Antibody design against a Nitrobacter carrier domain

A phenylalanine on a helical stretch of the target sits where the antibody's heavy and light chains meet, with glutamates and small side chains along the surface beside it. The target is a carrier domain-containing protein from Nitrobacter, possibly just one domain of it, and the binder is an antibody Fv. All structures and binding effects here are computed, and none is measured.

Target: MKDASKSEVELASLILGYLCEAAPDQAASLTVDAKILDVIDSFSFVEMFGFIEAERGAAIDLSKAGPQDLETVQSFARFLSRI

Starting antibody: VH: QVQLQQSDAELVKPGASVKISCKASGYTFTKYFMHWAKQKPEQGLEWIGYIYIEKDYTKYNEKFKGKATLTADKSSSTAYMQLNSLTSEDSAVYFCKRRPKDHWGQGTTLTVSS VL: DIQMTQSPASLSVSVGETVTITCRASENIYNLLAWYQQKQGKSPQLLVYAASNLADGVPSRFSGSGSGTQYSLKINSLQSEDFGSYYCQHYFMPPYTFGGGTRLEIK

Here is the predicted structure of the unmutated complex.
Amino acid sequence: MKDASKSEVELASLILGYLCEAAPDQAASLTVDAKILDVIDSFSFVEMFGFIEAERGAAIDLSKAGPQDLETVQSFARFLSRI
Amino acid sequence: QVQLQQSDAELVKPGASVKISCKASGYTFTKYFMHWAKQKPEQGLEWIGYIYIEKDYTKYNEKFKGKATLTADKSSSTAYMQLNSLTSEDSAVYFCKRRPKDHWGQGTTLTVSS
Amino acid sequence: DIQMTQSPASLSVSVGETVTITCRASENIYNLLAWYQQKQGKSPQLLVYAASNLADGVPSRFSGSGSGTQYSLKINSLQSEDFGSYYCQHYFMPPYTFGGGTRLEIK
């Protein structure tokens, strides 16, 4: 796949899984292009970081993120794959 | 309906440990985070930490590492906070709170008195 | 750790007045700020999240505003049921610190 690493794909699937559980009404329409804060509120978004830390076994350093890194499922997965 | 029922008020001696419970009902316990906060009389709130129930993953305010231990029992849908080596500075009301959809327990008053 | 400085610590005001409570964060929290109301002997209740969104059931006389490091809660036309304590909390990065609180007393 051009531009997507194996780790990035796994992280995107993890993020999509969280979004599907948090917003089941939207689950069938979710893709990696989904804007995260259009799907869930900011509380759910921040708790998603804890969910991902628990699943991957590694802390997330958000100080390294720019705003565009947090915009979509795909951009966030790419960010997490770099750190 | 979502309910978080906390254990009854405790009166304990310095040096003891206490375990405060927070029993959840009305939702899927393992899908949420349980946060804990401390409120001293006439003072503000302090965030203690959270537990992500599904994975038993905890994160603590550094101020409370070594003081508080967060656990959960999935079979009884109950979250726990143990406080060790109690001093009078630990006298407070303690709250559990579900996130992301906020719901607070009623609070548990802890009094540490010699 | 991100510090939250809340002011004022207390206010005594009459029903019908307008009040503003402020919180300053020691660094940018990107509007990830909540306001809570707490009546004496009760659990806190969410009023505002994401700096400006009212929680369900909260009267429109409450409003939140701000960005960056500066945030405010405004209560227009204060009602007798609005007395109690108010707290801000950021939820950007752990620890999720609270402001020191504001006790609002009705004259």

Numbering runs sequentially along each chain, not by an antibody convention. That phenylalanine is target Phe43, surrounded by heavy Arg99 and Pro100 and light Leu46, Tyr49 and Tyr91. Heavy Lys31, Lys55 and Lys59 form salt bridges with target Glu21, Glu55 and Glu53, respectively, and heavy His35 hydrogen-bonds to target Glu47. Each step makes a change to the template, the best design so far, and is judged against it.

The first step is heavy Y57R, in CDR-H2, and its predicted effect is strongly negative. Tyr57 hydrogen-bonds to target Glu53 and lies against both that residue and Ala54. With arginine, the complex has no reliable pose. A positive charge looks attractive beside a glutamate, but a flexible chain is probably a poor substitute for the flat ring.

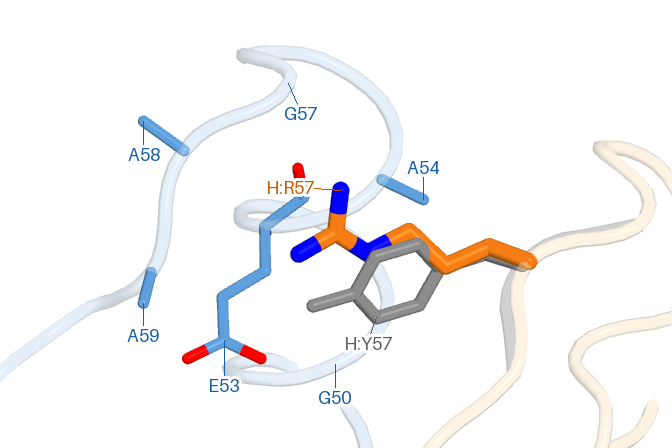
Heavy Y57R near target Gly50, Glu53 and Ala54, with the old side chain gray, the new one orange and target residues blue. Throughout, dashed lines are the polar contacts of just the one model drawn; the discussion ignores those that don't recur across predictions.

Heavy Y57F also has a negative predicted effect, though a smaller one. The ring still rests on target Glu53 and Ala54, but the hydrogen bond leaves with the hydroxyl. Together, these variants suggest that both ring and hydroxyl contribute, and Tyr57 stays.

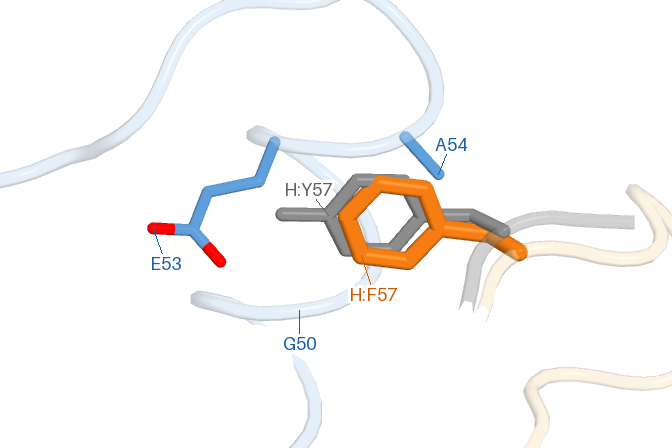
Heavy Y57F with target Gly50, Glu53 and Ala54.

For heavy Y52S, in the same loop, the predicted effect is sharply negative. Tyr52 covers target Phe51 and Ala54, whereas the serine variant cannot be placed with confidence. Serine keeps a hydroxyl but presumably lacks the reach and surface to cover this nonpolar patch.

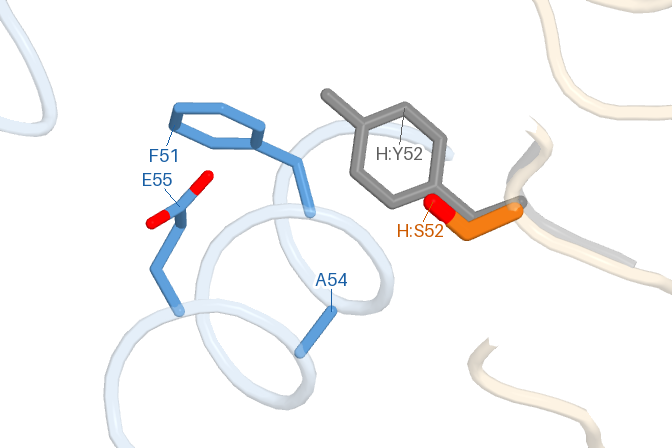
Heavy Y52S, overlaid on the template's pose, with target Phe51, Ala54 and Glu55.

A large negative effect is predicted for heavy K55H. This CDR-H2 lysine leans on target Ala54 and forms a salt bridge with Glu55. Histidine, shorter and mostly uncharged at neutral pH, probably cannot do the same, and the binding pose becomes uncertain.

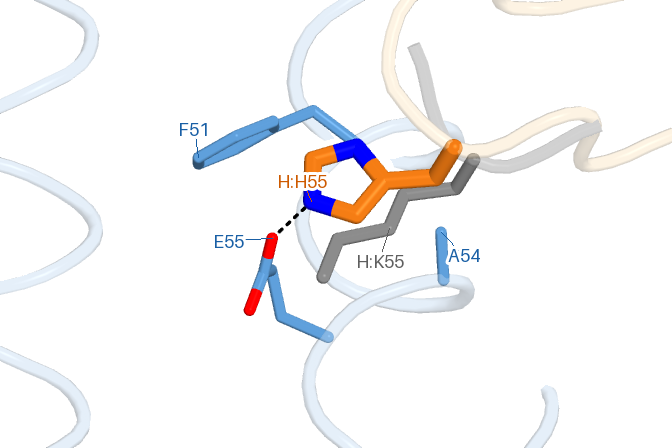
Heavy K55H beside target Phe51, Ala54 and Glu55.

Heavy F33V, in CDR-H1, comes out strongly negative in the prediction. Phe33 spreads across target Glu47, Gly50 and Phe51, and with valine no dependable pose emerges. Glycine's lack of a side chain lets a ring lie close to the helix, and valine is likely too small to fill that space.

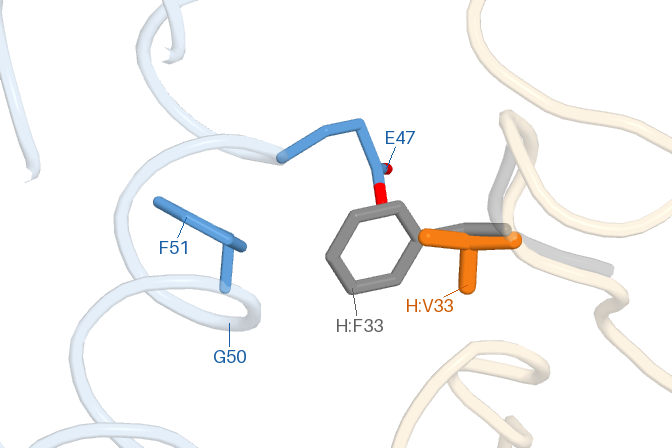
Heavy F33V with target Glu47, Gly50 and Phe51.

With light F92V, in CDR-L3, the predicted effect is neutral. Phe92 only grazes target Val46 and Leu62, and valine keeps a faint contact with Val46. The ring seems to contribute little as it sits, and the template keeps it.

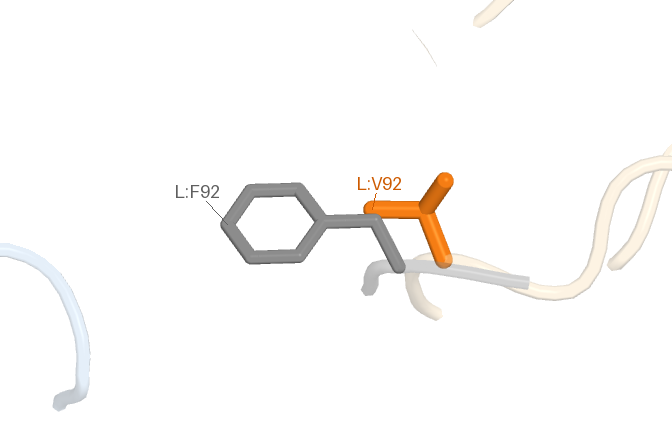
Light F92V, with no target residue near enough to be drawn.

Heavy P100A, in CDR-H3, has no appreciable predicted effect. Pro100 nestles against target Phe43, Ser44 and Glu47, while alanine just brushes the latter two. The salt bridge from heavy Arg99 to target Glu47 also disappears. The contacts do not explain why these losses are tolerated, and proline remains.

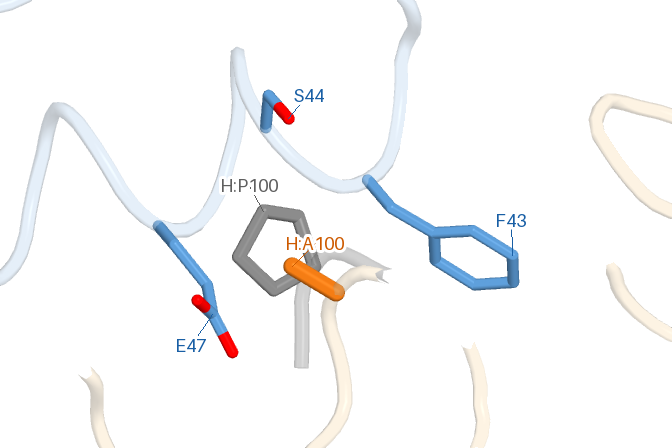
Heavy P100A with target Phe43, Ser44 and Glu47.

The predicted effect of light M93I, in CDR-L3, is positive. Methionine and isoleucine both make only glancing contact with target Leu62, so the contacts offer no clear reason. The stiffer, branched side chain may help steady the loop. Ile93 enters the template.

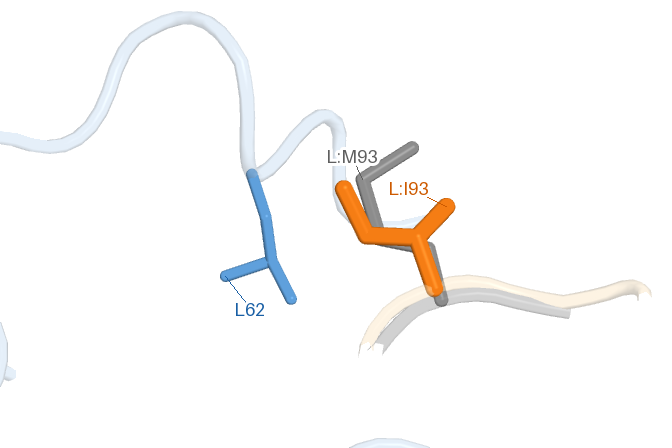
Light M93I near target Leu62.

Light Y91D, in the same loop, has a heavily negative predicted effect. Tyr91 hydrogen-bonds to target Ser42 and fits against Ser42, Phe43 and Val46. The aspartate variant has no trustworthy pose, plausibly because it removes the ring and brings a negative charge to a largely nonpolar patch on an acidic target.

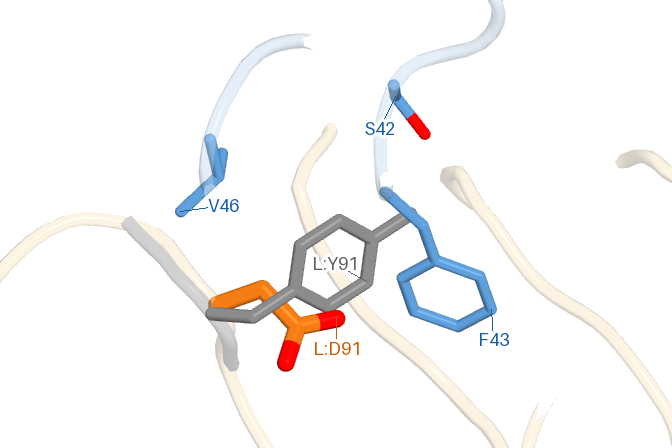
Light Y91D, overlaid on the template's pose, with target Ser42, Phe43 and Val46.

At heavy Y50H, in CDR-H2, the prediction is strongly negative. Tyr50 only skims target Gly50 and Glu53, and histidine makes no consistent contact with the target. So little is lost directly that the size of the effect is unexplained. The tyrosine may support neighboring antibody side chains.

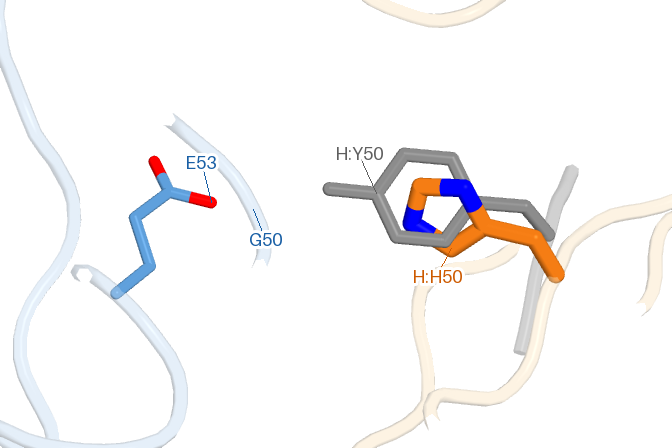
Heavy Y50H with target Gly50 and Glu53.

Heavy R99E reverses a charge in CDR-H3, with a negative predicted effect. Arg99 lies against target Phe43 and Glu47. Glutamate loses Phe43 and stays against Glu47, bringing like charges together, while heavy Pro100 loses its packing against target Ser44 and Glu47. Repulsion probably displaces the loop.

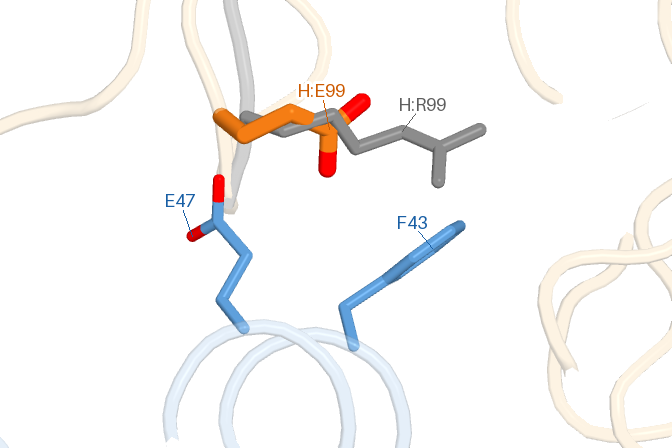
Heavy R99E beside target Phe43 and Glu47.

Light L32F, in CDR-L1, is predicted to make essentially no difference. Leucine contacts target Val46, and phenylalanine extends this to Ser42 and Phe45. There is room for the ring, but a broader contact is not automatically a better one, and Leu32 stays.

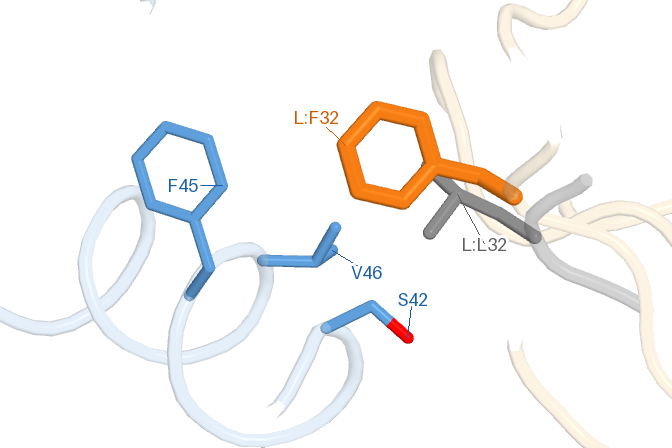
Light L32F with target Ser42, Phe45 and Val46.

Returning to CDR-L3, light F92W gives a positive predicted effect. In the current template Phe92 merely brushes target Val46, whereas tryptophan settles against Phe49 and Leu70. The larger ring appears to reach a hydrophobic patch that neither phenylalanine nor valine engages well. Trp92 is carried forward alongside Ile93.

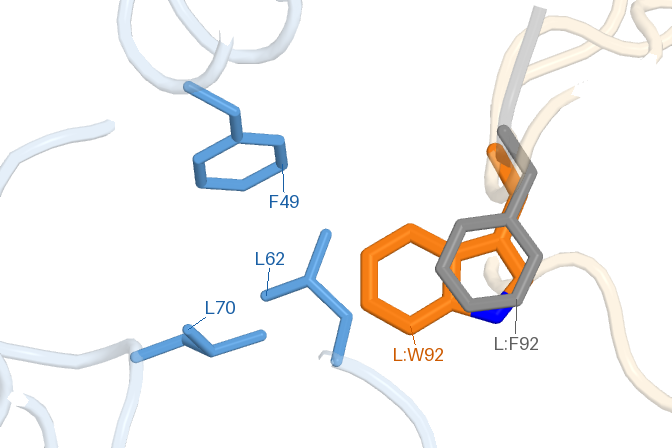
Light F92W with target Phe49, Leu62 and Leu70.

For heavy D102V, in CDR-H3, the predicted effect is positive. Asp102 makes marginal contact with target Phe43, and valine sits snugly against it. A compact hydrocarbon is likely a better neighbor for that ring than a carboxylate, which is costly to shield from water. Val102 joins the template.

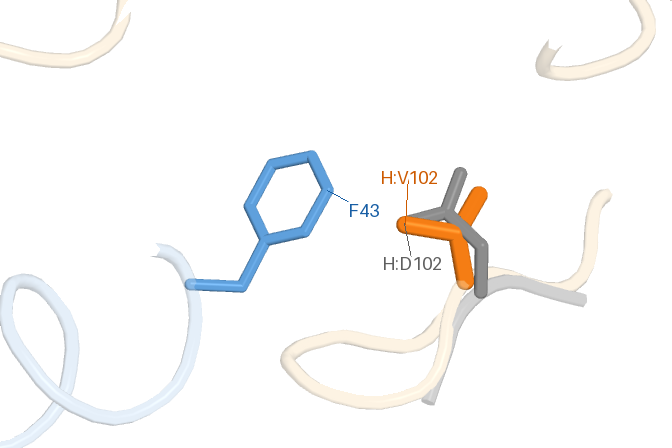
Heavy D102V beside target Phe43.

Heavy V102Y enlarges that side chain, and the predicted effect is negative. The contact with target Phe43 goes, and tyrosine finds no lasting replacement. Heavy His35 also loses its hydrogen bond to target Glu47, and heavy Pro100 its packing against target Ser44 and Glu47. The ring seems too bulky to fit without disturbing its surroundings, so valine is retained.

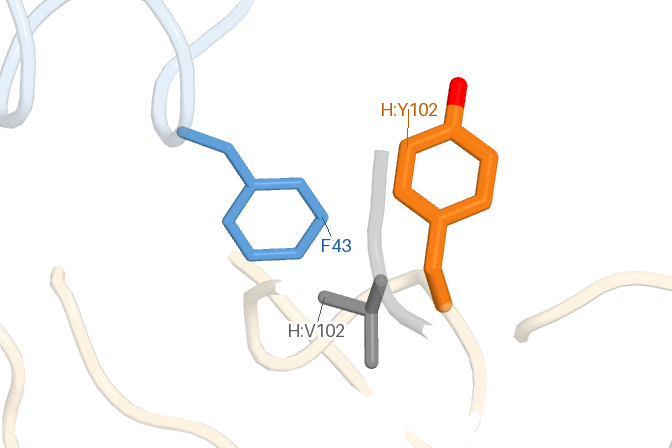
Heavy V102Y beside target Phe43.

The best design carries heavy D102V and light F92W/M93I. Its predicted binding is far better than that of the start, and the interface is modelled with confidence. In this complex, light Trp92 and Ile93 both rest on target Leu62, and light Tyr96 lies against target Val46.

Final antibody: VH: QVQLQQSDAELVKPGASVKISCKASGYTFTKYFMHWAKQKPEQGLEWIGYIYIEKDYTKYNEKFKGKATLTADKSSSTAYMQLNSLTSEDSAVYFCKRRPKVHWGQGTTLTVSS VL: DIQMTQSPASLSVSVGETVTITCRASENIYNLLAWYQQKQGKSPQLLVYAASNLADGVPSRFSGSGSGTQYSLKINSLQSEDFGSYYCQHYWIPPYTFGGGTRLEIK

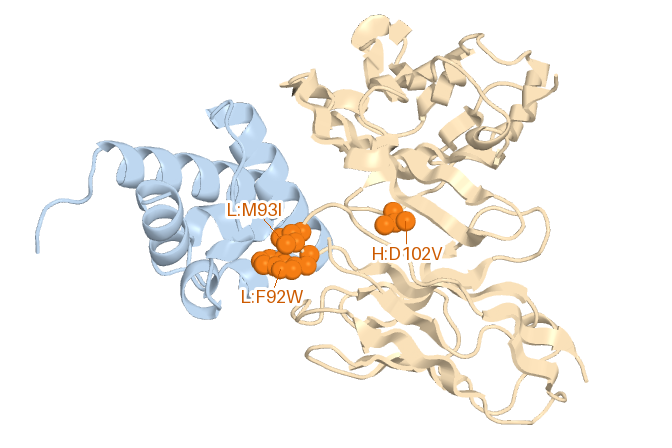
The whole final complex, with the target pale blue, the antibody pale orange and side chains that differ from the start as orange spheres.

For this target, the predictions favor aromatic cover along the helix: heavy Phe33 over target Gly50, heavy Tyr52 over target Phe51 and Ala54, and hydrogen-bonding tyrosines at heavy 57 and light 91 for target Glu53 and Ser42. Heavy Tyr50 is worth keeping despite its slight contact. The acidic surface suits heavy Lys55 opposite target Glu55 and heavy Arg99 opposite target Glu47, though positive charge does not replace the ring at heavy 57.

They also favor hydrophobic side chains sized to their sites: compact valine at heavy 102 against target Phe43, broad tryptophan at light 92 against target Phe49 and Leu70, and isoleucine at light 93 near target Leu62. Light 32 and heavy 100 tolerate the changes tried. The things to avoid are shrinking the well-packed aromatics, placing acidic side chains near target Phe43 or Glu47, and putting a bulky ring at heavy 102.